Student: The target is carboxymuconolactone decarboxylase from Sphingomonadaceae: MTDTIEGRRNLGFALMGEMMGQQFADGARAKYEAGGFAADLVDIGARNAFAEAWGRPGLDRRSRSLFTLGILFTLGFARETKYHVNIALENGLTQTEIEELIYQALVYAGYPAASQGATAIEEVFRERGLIK

The starting nanobody, numbered sequentially along its chain, is: QVQLVESGGGLVQPGGSLRLSCAASRSLDDFIDVGWYRQAPGKERESVASHIVGLGTNYADSVKGRFTISRDNAKNTVYLQMNSLKPEDTAVYYCTTVLWTNPRKSWGQGTQVTVSS

The two are predicted to dock like this:
């Protein structure tokens, strides 16, 4: 049941497990349940990012990954970009499609954003053995 | 590619302490997740402690208040301080990591901890 706050929280953690890995989701739930410093941030992340955005039916997860990578390229969060390249592969994007985002970002966000994105993608692809 | 080598296990009496070390083959900054699992005889592996960037540190209920995960970035080493040890803590302890660039978990070979009179 996803119509309650608790239902949305549980959906959020489930989606987190599917996209970020079960250990990540278990760690997030444990932090929320412990109730310590910034525990509410974890709850907001589960409910708002995953249940209320990633879990919405109006746009599939593949398309959401495309959009998310574009934002991360522009903001320059290198670690998060690398992690989301892996999520994009899990959500069905191909290597070719992910590379094309570099060229799209170049036009609208500029060379530094495109270059940062290209570096993050290359590091992930090399680590995964997808390129030499 | 990540190599993880655990050390510091051994035999200890109930109530005692041990400090496990895990030397990683690359910078700890390369990992989103560092942690410790354990496997007792006849049981499945279970998470004991983890530190996940953005989420902080989490412990299994059975070890809260007794175990502390920490790190030394200069030595690329993750630690597990285990205090007030109990016979039920007897297990092989494994260091684990997850890279920002690869979601597959890496495992060390494990170190035996035995808590017995």
């Amino acid at each position: 049941m996803t119509d309650t706050i608790e239902g949305r929280r549980n959906l959020g953690f489930a989606l987190m497990g599917e996209m970020m890995g079960q250990q990540f989701a278990d760690g997030a739930r444990a932090k929320y349940e412990a109730g310590g410093f910034a525990a509410d941030l974890v709850d907001i992340g589960a409910r708002n990012a995953f249940a209320e955005a990633w879990g919405r039916p109006g746009l599939d997860r593949r398309s959401r990954s495309l959009f998310t990578l574009g934002i991360l390229f522009t903001l320059g969060f290198a670690r998060e970009t690398k992690y989301h390249v892996n999520i994009a592969l899990e959500n069905g994007l191909t290597q070719t499609e992910i590379e094309e985002l570099i060229y799209q970002a170049l036009v609208y966000a500029g060379y530094p954003a495109a270059s940062q994105g290209a570096t993050a993608i290359e590091e992930v692809f090399r680590e995964r053995g997808l390129i030499k | 590619q990540v190599q993880l080598v655990e050390s510091g296990g051994g035999l200890v009496q109930p109530g005692g302490s041990l400090r496990l070390s895990c030397a990683a083959s690359r910078s700890l900054d390369d990992f989103i997740d560092v942690g410790w699992y354990r496997q007792a005889p006849g049981k499945e592996r279970e998470s004991v402690a983890s530190h996940i960037v953005g989420l902080g540190t989490n412990y299994a209920d059975s070890v809260k208040g007794r175990f502390t995960i920490s790190r030394d970035n200069a030595k690329n080493t993750v630690y597990l301080q285990m205090n007030s040890l109990k016979p039920e803590d007897t297990a092989v302890y494994y260091c684990t990591t997850v890279l920002w660039t690869n979601p597959r978990k890496s495992w060390g070979q494990g170190t035996q901890v035995t808590v017995s009179s």

Tutor: Every structure and binding effect here is computed, not measured.

Student: In the binder's CDR1, R26 forms a salt bridge with target E127, and D29 makes a backbone hydrogen bond to target R79. Any binding benefit from R26L/D29T?

Tutor: None. The pair is a large predicted liability, with no reliable placement on the target. Leucine cannot form the salt bridge, which may matter, but the two mutations' effects can't be separated.

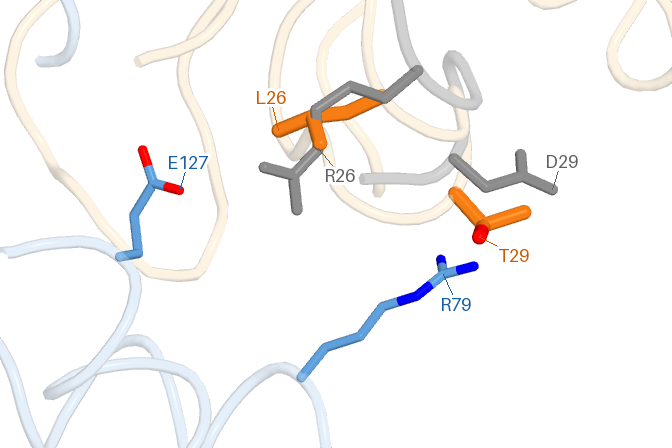
R26L/D29T near target R79 and E127, with old side chains gray, new ones orange and target residues blue. The close-ups each come from a single predicted structure, whose polar contacts are dashed; some don't hold up in repeat predictions, and the text doesn't count them.

Student: Also in CDR1, I32 rests against target F24 and Y83, while D33 hydrogen-bonds to target Q23. Is I32F/D33I favourable?

Tutor: Yes, strongly favourable in the prediction, and it becomes the running best. F32 keeps both aromatic neighbours and reaches target M20, while I33 lies against Q23. Together they probably cover this largely hydrophobic patch better, with one less charge to bury.

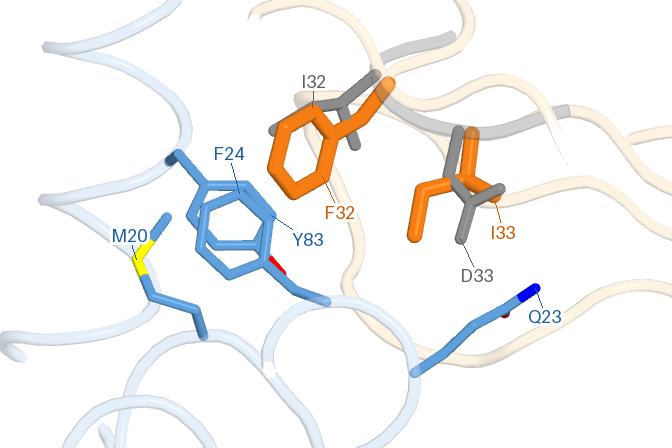
I32F/D33I with target M20, Q23, F24 and Y83.

Student: P103 in CDR3 sits against target N86. Claim: the P103Q variant binds better than the running best. Agree or disagree?

Tutor: Disagree; it is predicted to bind worse. Glutamine hydrogen-bonds to the target backbone at M20, Q23 and F24, but the N86 contact goes, as does binder N102's contact with target R128. Proline may hold the loop in a useful shape.

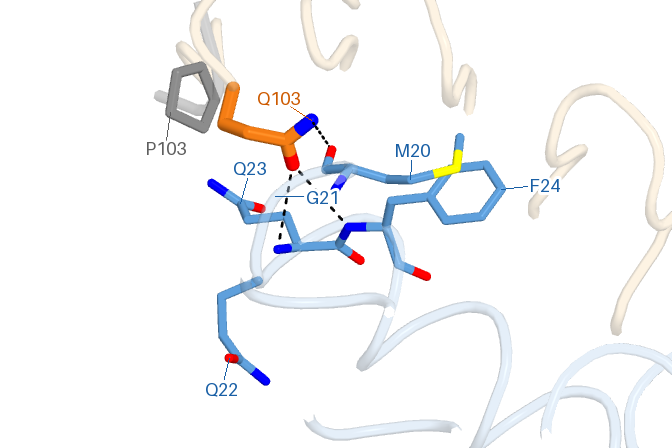
P103Q with target M20, G21, Q22, Q23 and F24, the old binder laid onto the new pose.

Student: T101 in CDR3 nestles among target K82, E123, V124 and E127, its backbone hydrogen-bonded to N86. Any benefit from T101I?

Tutor: None. Predicted binding falls sharply, and no dependable pose emerges. Isoleucine is bulkier and lacks a hydroxyl, so it may fit poorly among these mostly charged neighbours.

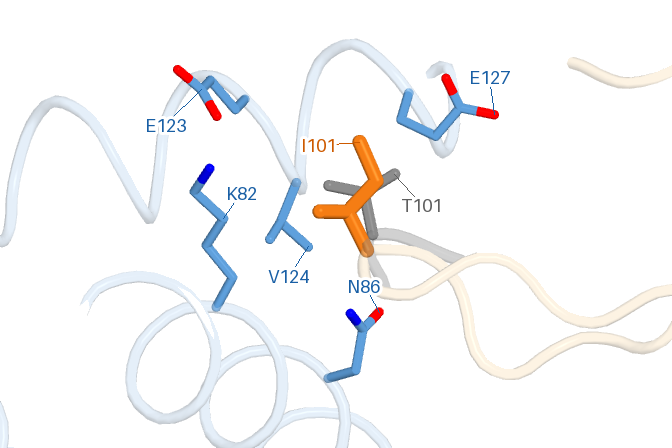
T101I with target K82, N86, E123, V124 and E127.

Student: L55 in CDR2 contacts target F24 and A28, with a backbone hydrogen bond to K31. L99 in CDR3 leans on target E127. Could you say whether L55A/L99I is favourable?

Tutor: No, it is predicted to be very unfavourable, and the binder's position becomes uncertain. Alanine removes hydrophobic bulk and isoleucine moves a branch closer to the backbone; either could be responsible.

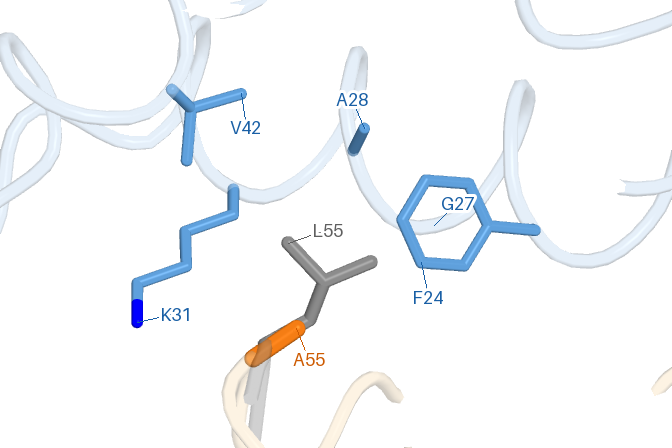
L55A with target F24, G27, A28, K31 and V42, the variant laid onto the earlier design's pose.

Student: Binder I33 lies against target Q23. I claim I33A beats the running best. Do you agree?

Tutor: I disagree; modelled binding is worse. Alanine only grazes Q23, and binder F32 loses target M20, despite a few gains elsewhere. Isoleucine's bulk probably helps seat CDR1, so its value seems to go beyond removing the original charge.

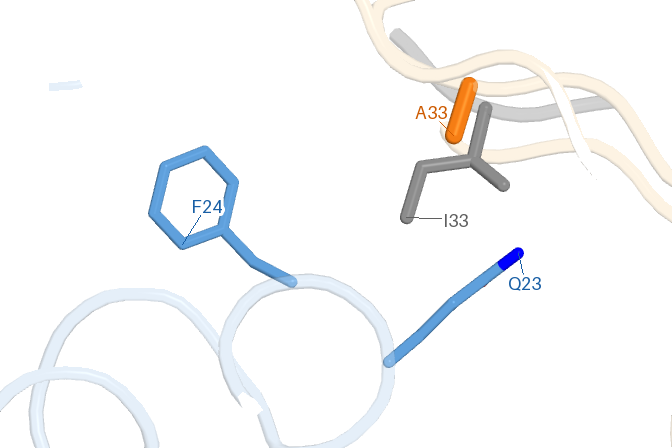
I33A with target Q23 and F24.

Student: In CDR2, S50 brushes target Q23, and N58 lightly touches target G27, A30 and K31. Does S50P/N58R bring any benefit?

Tutor: None; the computed penalty is large. P50 still only brushes Q23, R58 settles against A30, and binder F32 loses target M20. Proline may distort the strand, or arginine may be unwelcome near target K31.

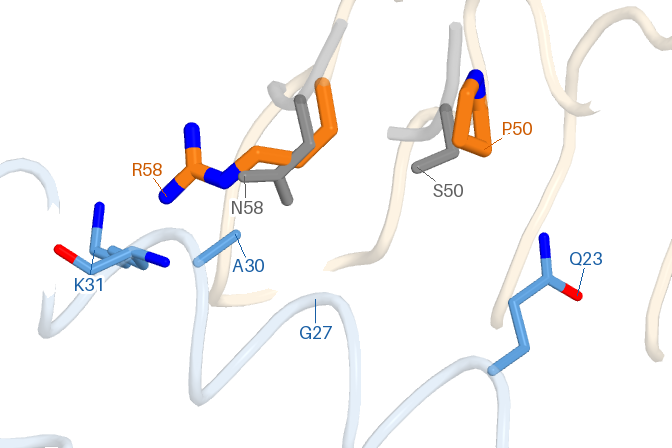
S50P/N58R with target Q23, G27, A30 and K31.

Student: T57 in CDR2 has no consistent target contact, and K105 in CDR3 hydrogen-bonds to target Q23. Is T57W/K105T a favourable change?

Tutor: Yes, the prediction is favourable, and both mutations join the running best. W57 merely skims target K31, and T105 skims Q23. Elsewhere, binder I33 reaches target F24, I52 reaches G27, and framework Y37 hydrogen-bonds to D26, while binder D29 loses its bond to R79. The gain may come from the binder settling differently, but neither mutation can be credited alone.

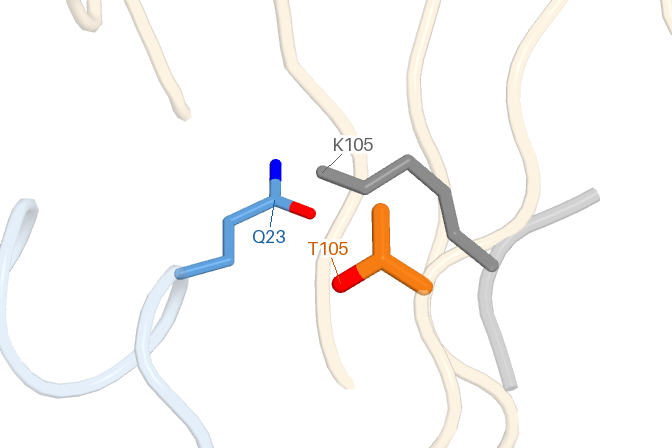
K105T with target Q23.

Student: Binder I33 now contacts target Q23 and F24. Binder T101 meets target E123, V124 and E127, and bonds to N86 through its backbone. Claim: I33Y/T101S binds better than the running best.

Tutor: Disagree; it is expected to bind far worse. S101 keeps those contacts, but Y33 loses F24. Binder F32 also loses target M20, and V98 and P103 lose Y83. Tyrosine may be too large here, though threonine's lost methyl could matter too.

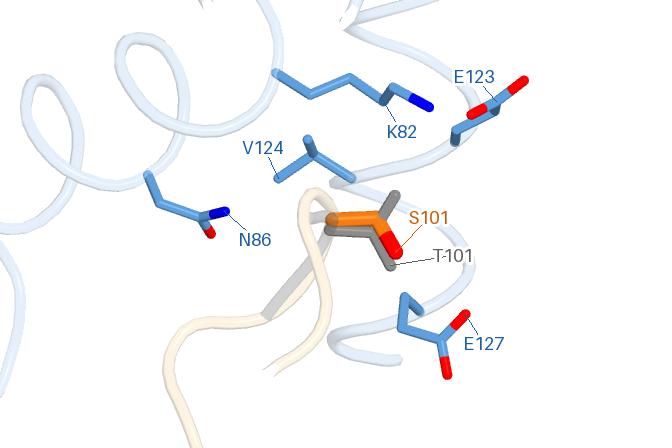
T101S with target K82, N86, E123, V124 and E127.

Student: Binder F32 spans target M20, F24 and Y83, while T105 just grazes Q23. Any benefit from F32L/T105D?

Tutor: None. It's a predicted liability. D105 hydrogen-bonds to Q23, but L32 retains only F24, and binder V98 and P103 lose Y83. Leucine probably can't bridge the patch as the ring does, although the added charge may share the blame.

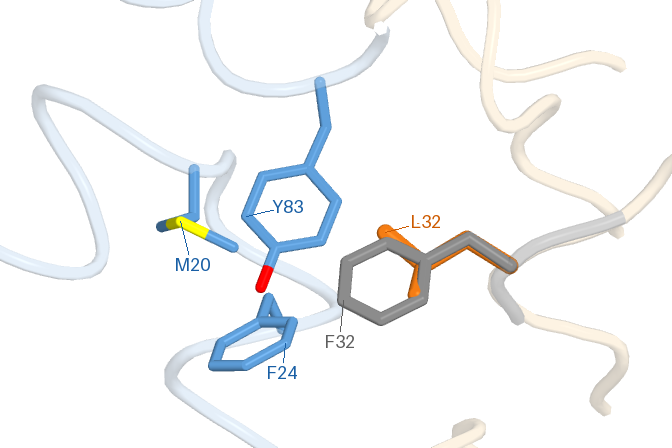
F32L with target M20, F24 and Y83.

Student: I52 in CDR2 rests on target F24 and G27. Would I52L be favourable?

Tutor: No, it is computed to be unfavourable. Leucine touches the same residues, so the contacts don't explain the loss. Isoleucine's branching may simply suit the local backbone better.

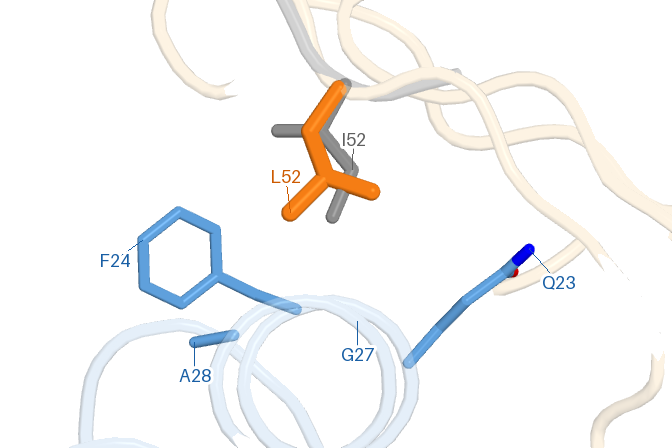
I52L with target Q23, F24, G27 and A28.

Student: V98 in CDR3 touches target Q23 and Y83. Suppose I claim V98P improves on the running best?

Tutor: I disagree; predicted binding is much worse. Proline keeps Q23 but loses Y83, although binder T101 gains a hydrogen bond to target E127. Proline restricts the backbone and removes its NH, which may misshape the loop's base.

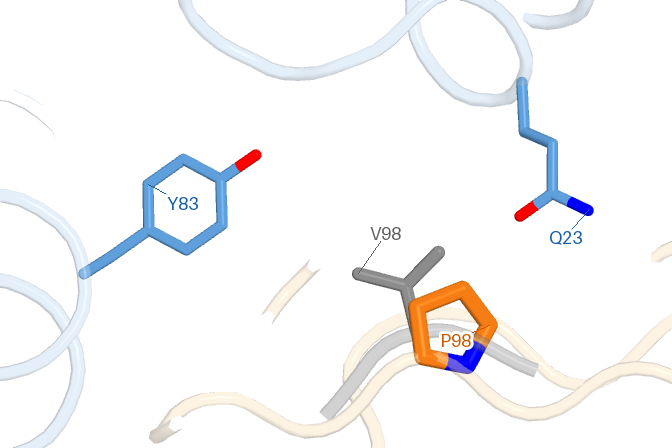
V98P with target Q23 and Y83.

Student: G35 in CDR1 is only just in contact with target Q23, as is Y59 in CDR2 with target A30. Any binding benefit from G35Q/Y59L?

Tutor: None; the model makes it a liability. Q35 hydrogen-bonds to Q23, while L59 has no lasting target contact. Binder Y37 loses its bond to target D26, N58 loses G27, and P103 loses Y83. Glutamine may crowd the interface, but leucine's part is unresolved.

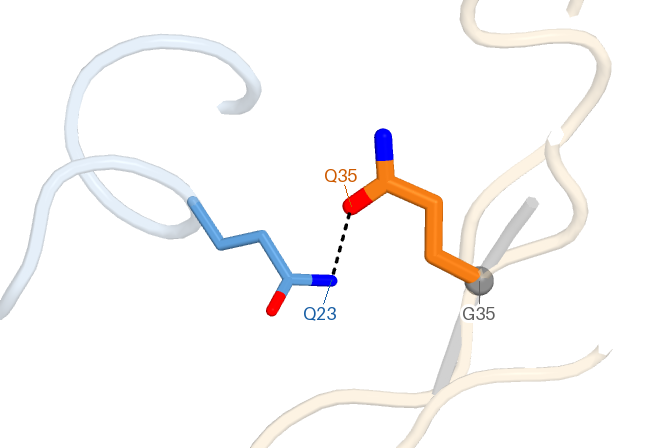
G35Q with target Q23.

Student: Binder Y59, then, still brushes target A30. Is Y59A favourable?

Tutor: Yes, it is predicted to be favourable, and it is carried forward. Alanine also just brushes A30, but neighbouring binder N58 gains contacts with target A30 and K31. Removing the ring may let CDR2 lie closer to that helix.

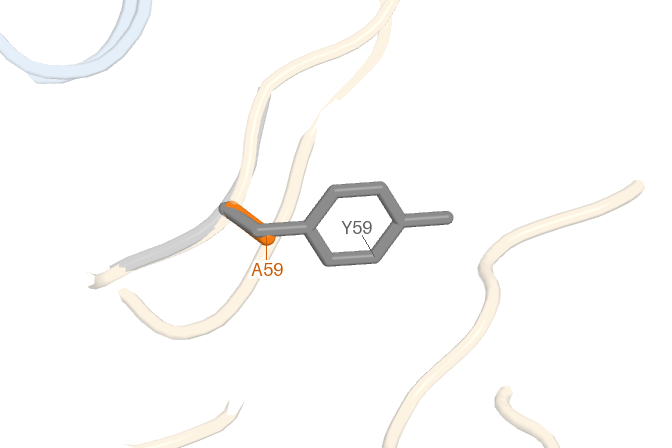
Y59A, with no target residue close enough to be drawn.

Student: Binder L99 leans on target E127. Claim: L99Y binds better than the running best. Agree or disagree?

Tutor: Disagree; it binds worse in the prediction. Tyrosine makes only glancing contact with target Y83 and E127. Binder Q1 loses its backbone hydrogen bond to E127, though S47 gains contact with target D26. The larger ring probably fits less snugly than leucine.

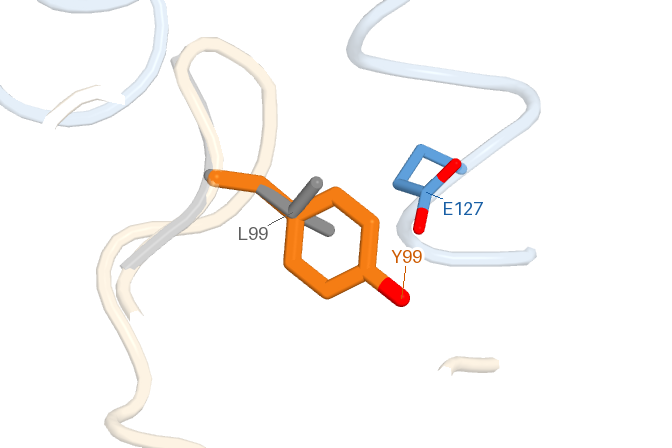
L99Y with target E127.

Student: Which design is best overall?

Tutor: The one carrying I32F/D33I/T57W/Y59A/K105T. It is predicted to bind far better than the start, with a confidently modelled interface: QVQLVESGGGLVQPGGSLRLSCAASRSLDDFFIVGWYRQAPGKERESVASHIVGLGWNAADSVKGRFTISRDNAKNTVYLQMNSLKPEDTAVYYCTTVLWTNPRTSWGQGTQVTVSS

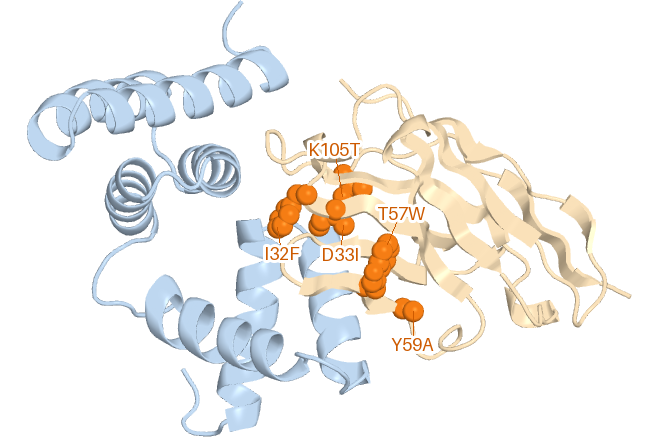
The whole final complex, target pale blue and binder pale orange, with side chains that differ from the start as orange spheres.

Student: What does this target want from a binder?

Tutor: The predictions favour hydrophobic cover for target M20, F24 and Y83: an aromatic ring at binder position 32, with I33, I52, L55 and V98 around it. Along the target helix from Q23 to K31, they favour a close approach, with binder Y37 bonding to D26, N58 lying against the helix, and a small residue at 59. Threonine at 105, introduced alongside W57, hydrogen-bonds to target Q23 in the final model.

On the charged side, they favour keeping binder R26 paired with target E127 and leucine at 99. The rest of CDR3 supplies W100 against target R79 and Y83, a small, polar T101 beside E123 and V124, and P103 against Y83 and N86.

They argue against shrinking binder position 33, enlarging 99 or 101, putting proline at 98 or replacing it at 103, and assuming that leucine can stand in for isoleucine at 52. Nor do they reward new hydrogen bonds to target Q23 when established contacts are lost along the way.